# Side-chain chemistry of a minibinder against a winged helix-turn-helix domain

The site on this winged helix-turn-helix domain-containing protein poses a mixed chemical problem. Exposed methionine, leucine and phenylalanine side chains lie close to arginines and a polar amino terminus, so a binder must cover a greasy surface without stranding the charges and hydrogen-bonding groups around it. The structures and outcomes described here all come from computation, and none is measured.

Target sequence: MTQAQWILDALKRGPITQMDALHGCGCFRLASRINDLRKAGHPIETKNKNLPNGKTVAEYHLKERTAAC

Starting binder, 94 residues: GLDEVLEMFEKSPKLRREFDEFLEDGGLSLEEMAELIKNNQRRLIRRMMDFDPDEDEEDFYFTAAAMLVLARQEGNEELIEMAREVFKERMRRQ

This is the structural model for those sequences.
């Protein structure tokens, strides 16, 4: 299983952030994997998420394949 | 090997920018990210070894360099050695 495949599967379950990808598959560059998935035709949105510590991070949402798993 | 990756990282404004973006995407300072990596280092190494390469060689080199930078920030010799082993094992498999 590649990191990109893990990330796609995770997006089918819900939105993810860089930290989710880091903990889930050891991915340090989620944005690069998101680019790969977009090139493959997956409609992924980037939204801003405010963290409890006051910082804002990118949160990625899969729009096309949001049916339950 | 790893010494070359660190040298490339230090000499490349693009890789430095990507490292800053990695910190911003995580919502953590350099020190906070280094602490998180330190506290989870065995788990993260195992996850990196469990996954096949995505054919993005630059991403793999960036990941190795980022781990080494973070490990050196904390003076974490154990993580430095673990990152070296991961890098060597991945290069042998490729």
């Amino acid at each position: 299983m590649t990191q990109a495949q893990w990330i796609l599967d995770a997006l089918k379950r819900g939105p993810i952030t860089q930290m989710d990808a880091l903990h889930g598959c050891g991915c340090f560059r989620l944005a690069s994997r998101i680019n790969d998935l977009r090139k493959a035709g997956h409609p992924i949105e980037t939204k801003n998420k405010n963290l409890p510590n006051g910082k804002t991070v990118a949160e990625y949402h899969l729009k096309e394949r949001t049916a339950a798993c | 090997g790893l010494d070359e990756v660190l040298e490339m990282f230090e000499k490349s404004p693009k890789l430095r920018r990507e490292f800053d973006e990695f910190l911003e995407d995580g919502g953590l300072s350099l020190e906070e990210m280094a602490e998180l990596i330190k506290n989870n280092q065995r788990r993260l190494i195992r996850r990196m070894m469990d996954f096949d390469p995505d054919e993005d060689e630059e991403d793999f080199y960036f990941t190795a360099a980022a781990m080494l930078v973070l490990a050196r920030q904390e003076g974490n010799e154990e993580l430095i050695e673990m990152a070296r082993e991961v890098f060597k094992e991945r290069m042998r498999r490729q």

In the starting model, the binder's second, third and fourth helices surround the target's Met19, Leu22 and Phe28. The loop between the third and fourth helices meets the target's amino terminus and Arg33. Each design makes one or two swaps in the running best, initially this starting binder, and is compared with it.

## 1. Gly27Ser + Phe51Tyr

With Gly27Ser + Phe51Tyr, predicted binding goes down. The binder's loop residue Gly27 forms a backbone hydrogen bond to target Asn53, while its Phe51 lies against target Met1, Thr2, Gln3, Trp6 and Cys25. Serine restricts the backbone and tyrosine adds a hydroxyl. Either could interfere, but the variant cannot be placed reliably on the target.

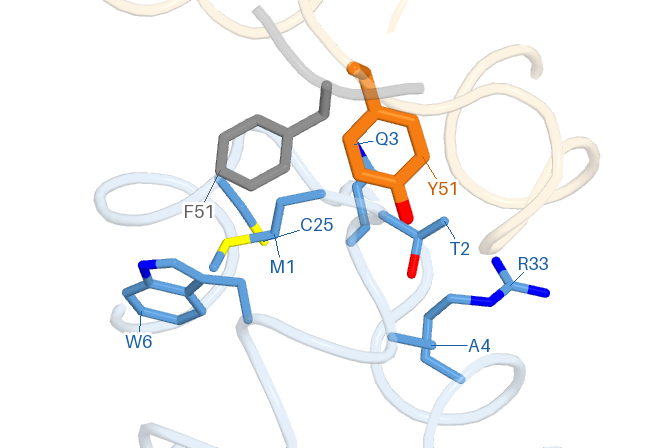
Phe51Tyr, overlaid on the earlier pose near target Met1, Gln3, Trp6 and Cys25, with the old side chain gray, the new one orange and target residues blue. Here and below, any dashes link polar atoms that lie close in one sampled model; the text goes by what most predictions agree on, which may be fewer bonds.

## 2. Glu24Asp + Leu44Val

With Glu24Asp + Leu44Val, the modelled hold on the target loosens. Binder Glu24, in the second helix, only grazes target Thr56 and Val57, whereas Leu44, in the third, rests on target Leu22. The shorter valine may fail to reach that hydrophobic partner, although the new pose is too uncertain to tell.

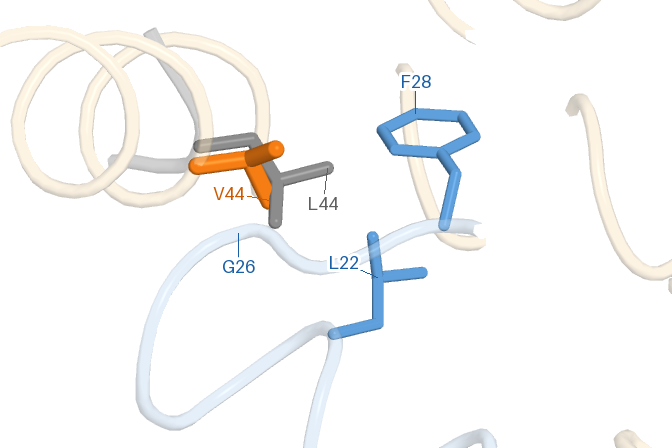
Leu44Val with target Leu22, Gly26 and Phe28.

## 3. Glu24Ala + Phe62Asp

The computed binding call for Glu24Ala + Phe62Asp is a loss. Alanine trims the binder's peripheral Glu24, and aspartate replaces a fourth-helix ring that covers target Phe28 and Arg29. A carboxylate might suit the arginine but is a poor neighbour for phenylalanine. That mismatch is a plausible cause, with no dependable pose to confirm it.

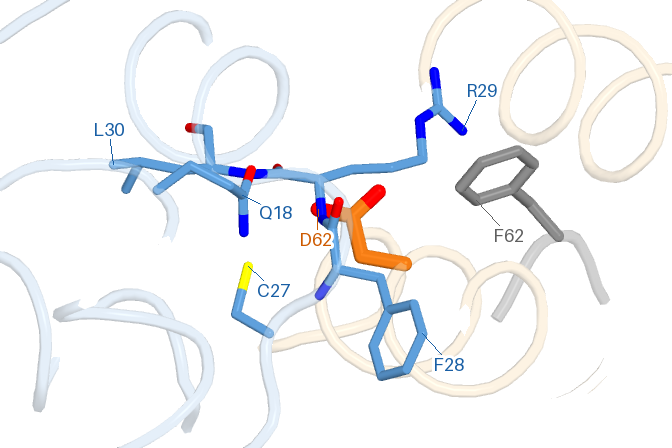
Phe62Asp, overlaid on the earlier pose near target Phe28 and Arg29.

## 4. Arg47Lys + Ala66Gly

Arg47Lys + Ala66Gly is predicted to weaken binding. The binder's Arg47, in the third helix, touches target Cys25, and its Ala66, in the fourth, touches target Phe28. Lysine preserves the charge, whereas glycine removes a methyl group and tends to destabilise helices. Glycine is thus the likelier culprit, though the variant's placement is unresolved.

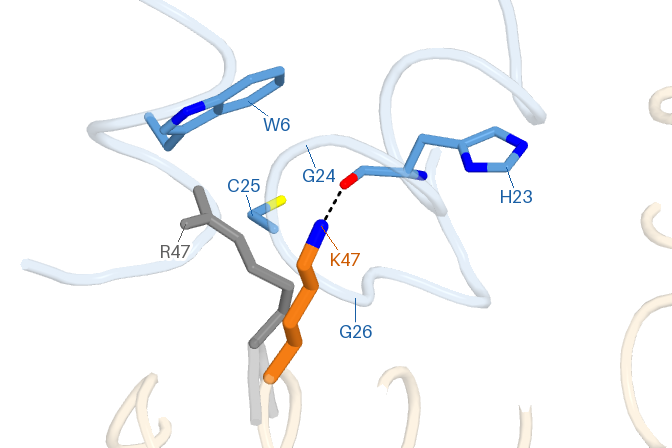
Arg47Lys with target His23, Gly24, Cys25 and Gly26.

## 5. Leu28Phe + Phe51Tyr

Predicted engagement of the target by the Leu28Phe + Phe51Tyr variant wanes. Both swaps enlarge binder loop residues, one against target Met19 and the other beside the target's amino terminus. Again no trustworthy pose emerges. Tyr51 now appears in two weaker designs, but never alone, so the binder's new hydroxyl remains only a suspect.

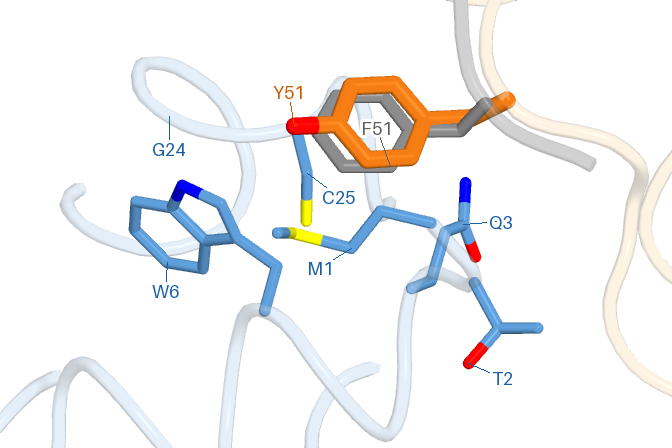
Phe51Tyr with target Met1, Thr2, Gln3, Trp6 and Cys25.

## 6. Glu21Arg

Glu21Arg is computed to be favorable and becomes the running best. In the binder's second helix, Glu21 has no lasting target contact, and arginine merely brushes target Ala31. Elsewhere, binder Met33 meets target Met19 and binder Asp56 forms a salt bridge with target Arg29, while the bridge from binder Glu32 to target Lys55 disappears. The benefit seems indirect, perhaps because reversing a charge in an acidic helix changes how the binder settles.

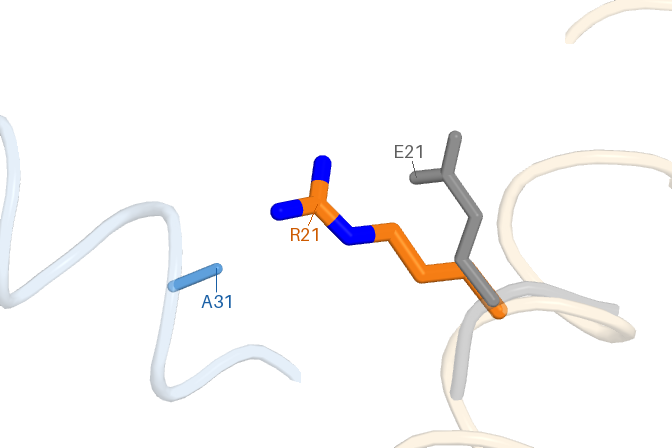
Glu21Arg with target Ala31.

## 7. Arg47Lys + Asp54Glu

With Arg47Lys + Asp54Glu, predicted binding stays about level. At binder position 47, lysine keeps contact with target Gly24 and Cys25 but loses arginine's hydrogen bond to the Gly24 backbone. In the binder's loop, the longer Glu54 turns marginal contacts into hydrogen bonds with the backbone of target Gln3 and Ala4, and leans on target Arg33. These changes may offset each other, and neither swap is kept.

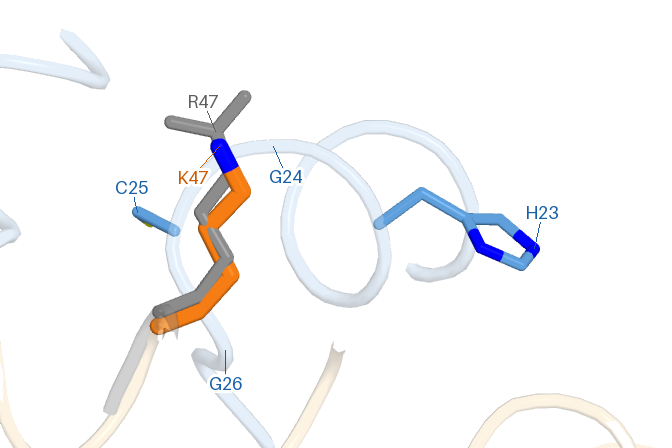
Arg47Lys with target His23, Gly24, Cys25 and Gly26.

## 8. Asp59Ser

Asp59Ser loosens the binder's predicted hold. From the fourth helix, binder Asp59 forms salt bridges with target Arg29 and Arg33. Serine still touches the former and hydrogen-bonds to the latter, but balances neither charge. Because the swap stands alone, it suggests that these arginines need an anion here, for which a neutral polar group is an inadequate substitute.

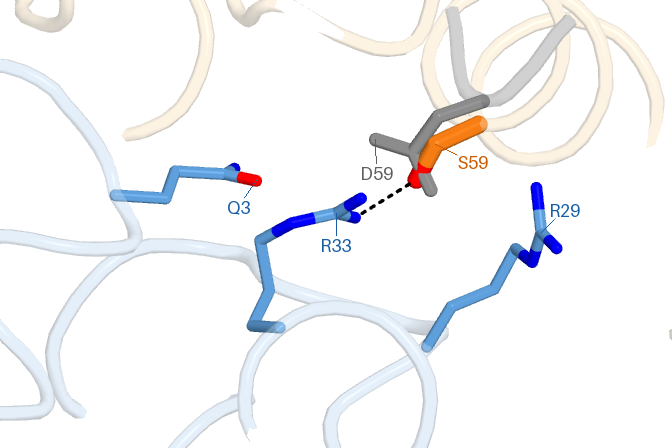
Asp59Ser with target Gln3, Arg29 and Arg33.

## 9. Glu35Arg + Leu36Tyr

The predicted call for Glu35Arg + Leu36Tyr is a gain, and both third-helix swaps enter the running best. Binder position 35 makes no persistent target contact as either residue. Binder Leu36 touches target Met19 and His23, whereas tyrosine covers Met19 and Leu22 and hydrogen-bonds to His23. A ring with a polar tip suits this edge of the hydrophobic patch, although the accompanying charge reversal may also contribute.

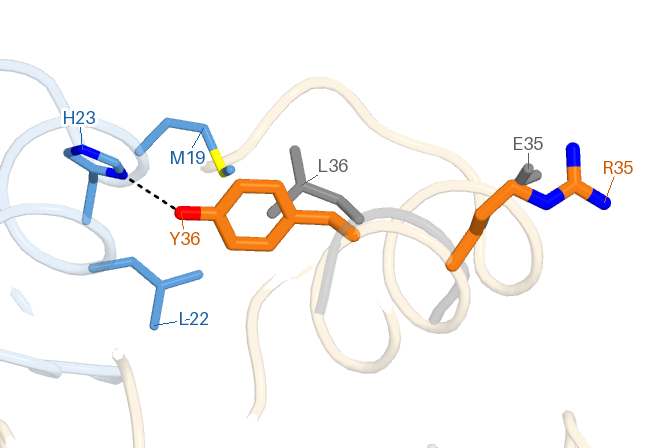
Leu36Tyr and Glu35Arg with target Met19, Leu22 and His23.

## 10. Phe51Arg + Leu70Tyr

Phe51Arg + Leu70Tyr is predicted to weaken binding. Arginine gives up the contacts of binder Phe51 with the target's amino-terminal region and Cys25, and tyrosine loses the faint touch of fourth-helix Leu70 on target Phe28. Binder Asp52 also loses its backbone hydrogen bond to target Met1, and binder Asp56 its bridge to target Arg33. A cation may fit poorly where the loop faces a partly nonpolar surface, but neither swap is isolated.

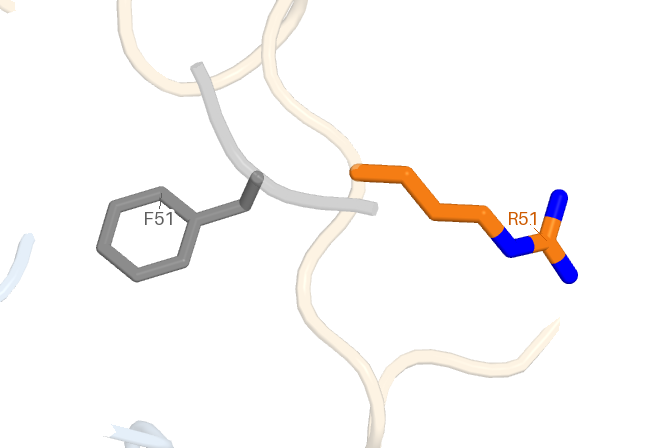
Phe51Arg, with the old binder overlaid on the new pose and no target residue near enough to draw.

## 11. Phe22Thr + Arg47Trp

Modelled engagement wanes with Phe22Thr + Arg47Trp. In the binder's second helix, Phe22 spans target Gln18, Leu22 and Phe28; threonine retains only Phe28, adding a hydrogen bond to its backbone. Binder Trp47 lies along target Gly24 to Gly26 without arginine's hydrogen bond. Other losses include the bond from binder Arg43 to the target's His23 backbone. Despite new contacts from binder Met33 and Ile37, reduced hydrophobic cover and lost polar links could both be costly.

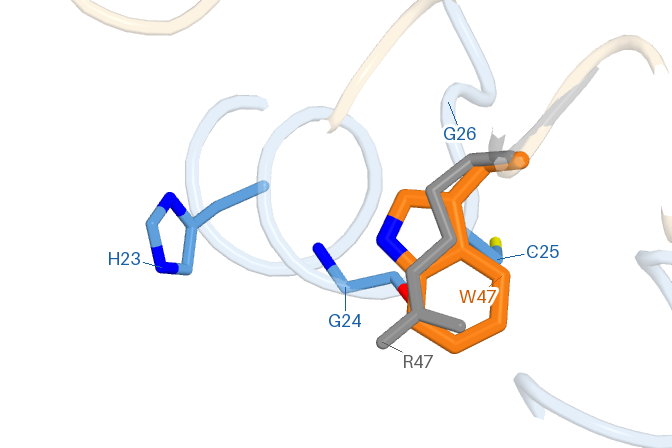
Arg47Trp with target His23, Gly24, Cys25 and Gly26.

## 12. Gly26Ser

Gly26Ser has essentially no predicted effect and is not retained. At the end of the binder's second helix, glycine skims target Gln18, Met19 and Val57, while serine sits against Met19. Binder Met33 meanwhile shifts from target Met19 to Leu22, so contact appears to be redistributed with little net benefit.

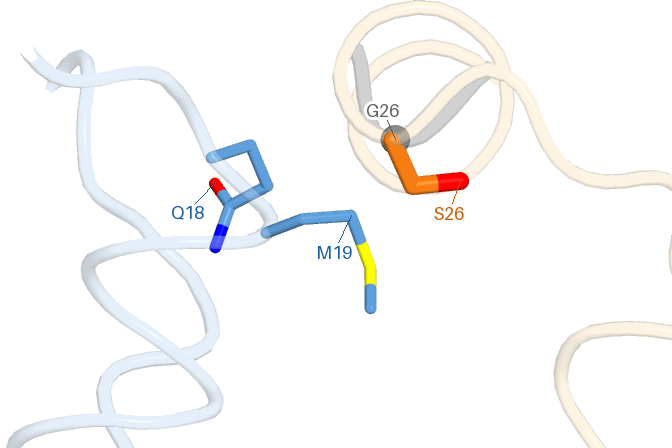
Gly26Ser with target Gln18 and Met19.

## 13. Leu28Gln + Glu58Lys

With Leu28Gln + Glu58Lys, computed binding stays roughly where it is. Binder Gln28 lies against target Met19 as leucine does, suggesting that this loop position tolerates a polar end. In the fourth helix, lysine loses only the glancing contact of binder Glu58 with target Arg29. Binder Met33 gains target Leu22 while binder Asp56 loses its bridge to target Arg33. The running best stands.

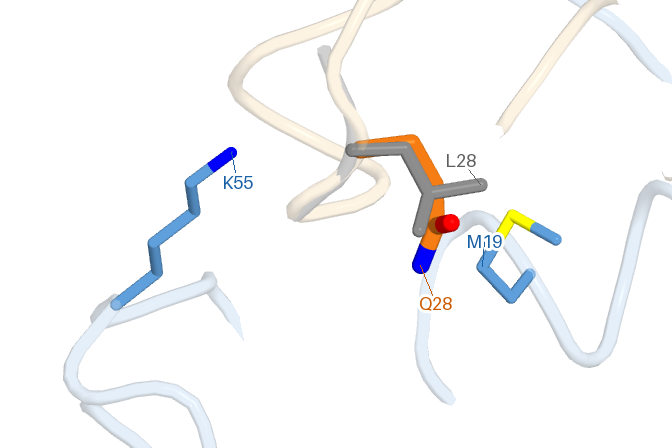
Leu28Gln with target Met19 and Lys55.

## 14. Gly26Ser + Arg47Lys

With Gly26Ser + Arg47Lys, the predicted hold is much the same, and neither swap is kept. Binder Ser26 again meets target Met19, and binder Lys47 again forfeits the hydrogen bond to target Gly24 while staying beside it and Cys25. Since serine alone is neutral, that bond appears dispensable in this setting.

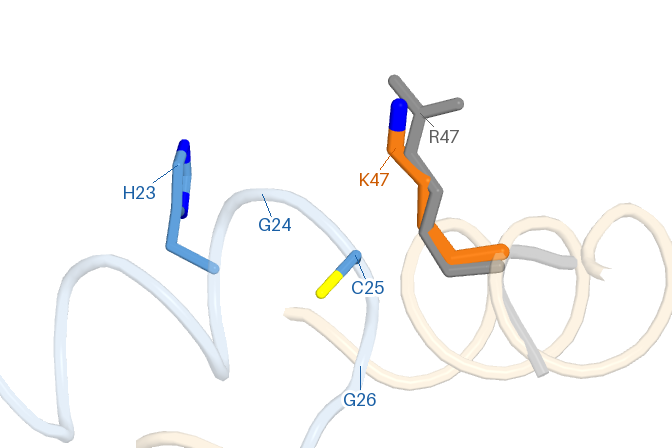
Arg47Lys with target His23, Gly24, Cys25 and Gly26.

## 15. Glu24Tyr + Glu55Leu

The computed call for Glu24Tyr + Glu55Leu is no appreciable change. Binder Tyr24 remains as remote from target Thr56 and Val57 as glutamate. In the loop, binder Glu55 has no stable partner and leucine only grazes target Gln3, while binder Asp52 loses its backbone bond to target Met1. Neither larger hydrophobic surface finds much to cover, and the running best stands.

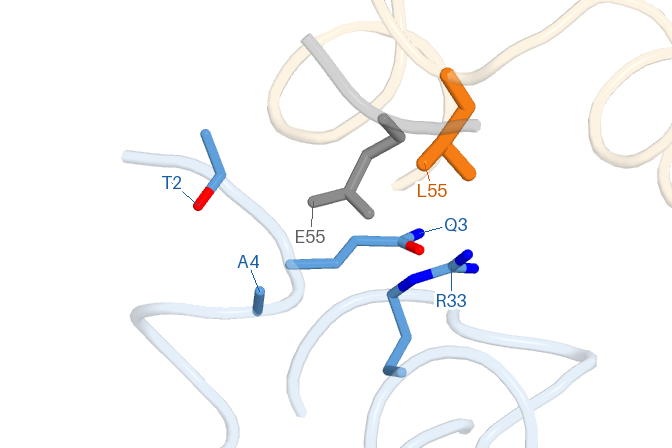
Glu55Leu with target Thr2, Gln3, Ala4 and Arg33.

## 16. Glu24Val + Glu32Gln

Glu24Val + Glu32Gln is predicted to leave binding about unchanged and is not carried forward. Binder position 24 stays at the fringe of target Thr56 and Val57. Third-helix Glu32, no longer bridged to target Lys55, only brushes it, as does glutamine. Neither binder charge seems to do much at this interface.

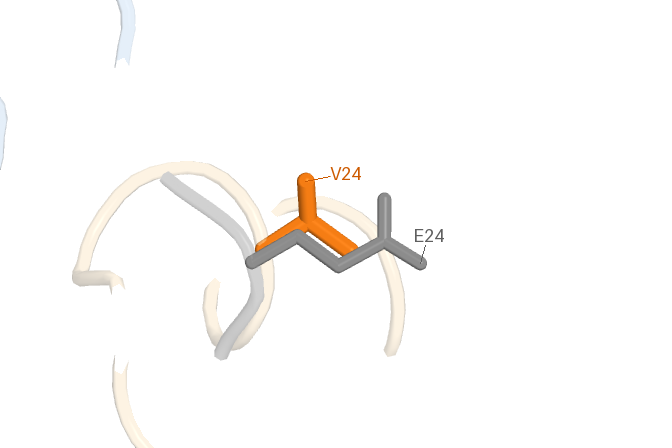
Glu24Val, with no target residue near enough to draw.

## 17. Arg47His + Asp56Glu

Predicted engagement intensifies greatly with Arg47His + Asp56Glu, which becomes the running best. The compact binder His47 hydrogen-bonds to the backbone of target His23, where arginine uses Gly24, and lies against target Cys25 and Gly26. Binder Glu56 gives up aspartate's salt bridge to target Arg33 and has no regular partner.

The surrounding contacts also change. Binder Asp52 and Glu55 gain target Thr2, binder Glu58 bridges to target Arg29, and binder Phe51 leaves target Met1, Thr2 and Trp6. The gain may come from this reseating of the loop, but it cannot be assigned to either swap alone.

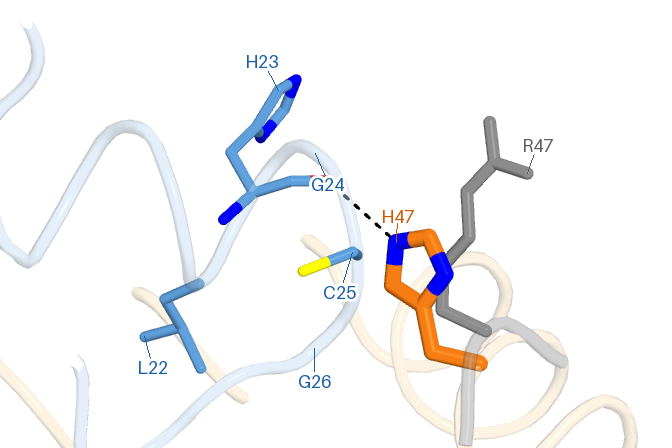
Arg47His with target Leu22, His23, Cys25 and Gly26.

## 18. Gly26Ser + Phe51Leu

Gly26Ser + Phe51Leu has little computed effect and is not adopted. Binder Ser26 meets target Met19 as before, and binder Leu51 preserves phenylalanine's remaining contact with target Gln3. Binder Asp52 releases target Met1, while binder Glu56 picks up target Thr2 and the Gln3 backbone. With the loop reseated, an aromatic ring at position 51 seems unnecessary.

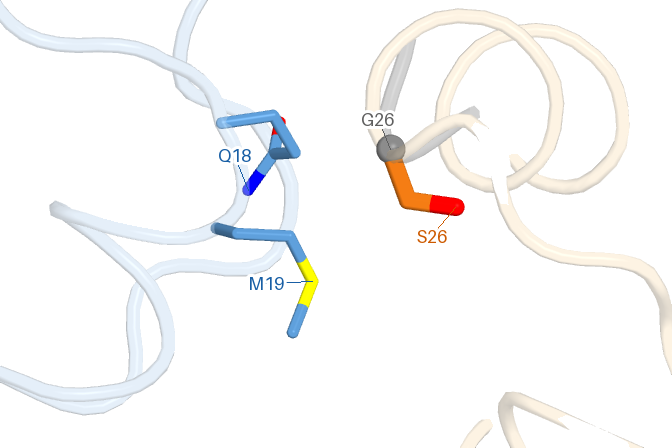
Gly26Ser with target Gln18 and Met19.

## 19. Glu55Gln

With Glu55Gln, predicted binding goes down sharply, and the swap is rejected. Binder Glu55 now lies against target Thr2 and Gln3 and hydrogen-bonds to the Gln3 backbone; glutamine scarcely reaches Gln3. Binder Asp52 also loses contact with target Met1, and binder Glu58 its bridge to target Arg29, although binder Asp59 gains contact with that arginine.

Since the two side chains are similar in size, charge probably matters: a carboxylate suits the exposed backbone amides at the start of a helix. The tolerance of leucine in design 15 is consistent with this, because Glu55 is not yet engaged there.

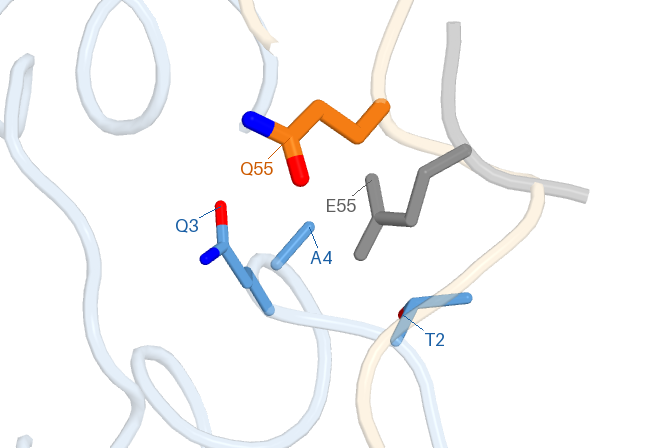
Glu55Gln with target Thr2, Gln3 and Ala4.

## The resulting binder

The overall best is design 17, which carries Glu21Arg + Glu35Arg + Leu36Tyr + Arg47His + Asp56Glu. It is predicted to bind far better than the start, with a confidently modelled interface.

Final sequence: GLDEVLEMFEKSPKLRREFDRFLEDGGLSLEEMARYIKNNQRRLIRHMMDFDPDEEEEDFYFTAAAMLVLARQEGNEELIEMAREVFKERMRRQ

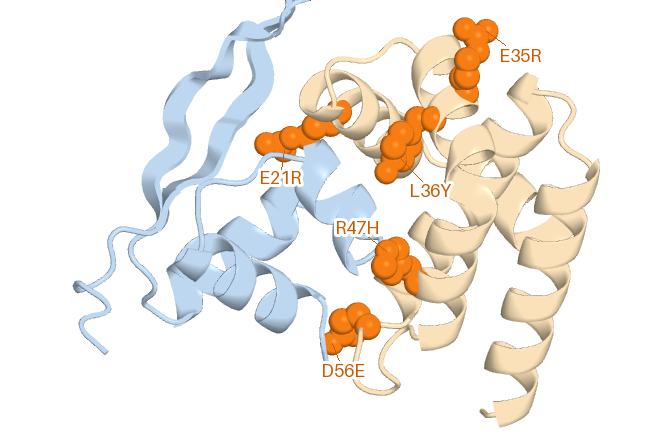
The whole final complex, with the target pale blue, the binder pale orange and side chains that differ from the start as orange spheres.

## What the target asks of a binder

The predictions favor nonpolar cover over the target's central patch. Binder Phe22, Phe62, Thr63, Ala66 and Met67 enclose target Phe28, while binder Leu28, Met33, Tyr36 and Leu44 cover target Met19 and Leu22. Shrinking binder position 22, 44, 62 or 66 accompanies weaker predicted binding, though always alongside another swap. At the patch's edge, the favored model uses hydrogen-bonding side chains, with binder Tyr36, Arg43 and His47 all engaging target His23.

The clearest single-swap evidence favors carboxylates at binder position 59, facing target Arg29 and Arg33, and at position 55 once it meets the target's Gln3 backbone. Binder Glu18 and Glu58 also pair with target Arg29, and binder Asp52 holds target Met1. Arginine at binder position 21 is favored too, apparently indirectly.

Binder positions 24, 26 and 32 offer little in the swaps tried. Position 51 fares best as phenylalanine or, in the final arrangement, leucine. Above all, the predictions argue against thinning the cover on the hydrophobic patch and against neutralising the engaged acids at binder positions 55 and 59, even with a side chain of similar size.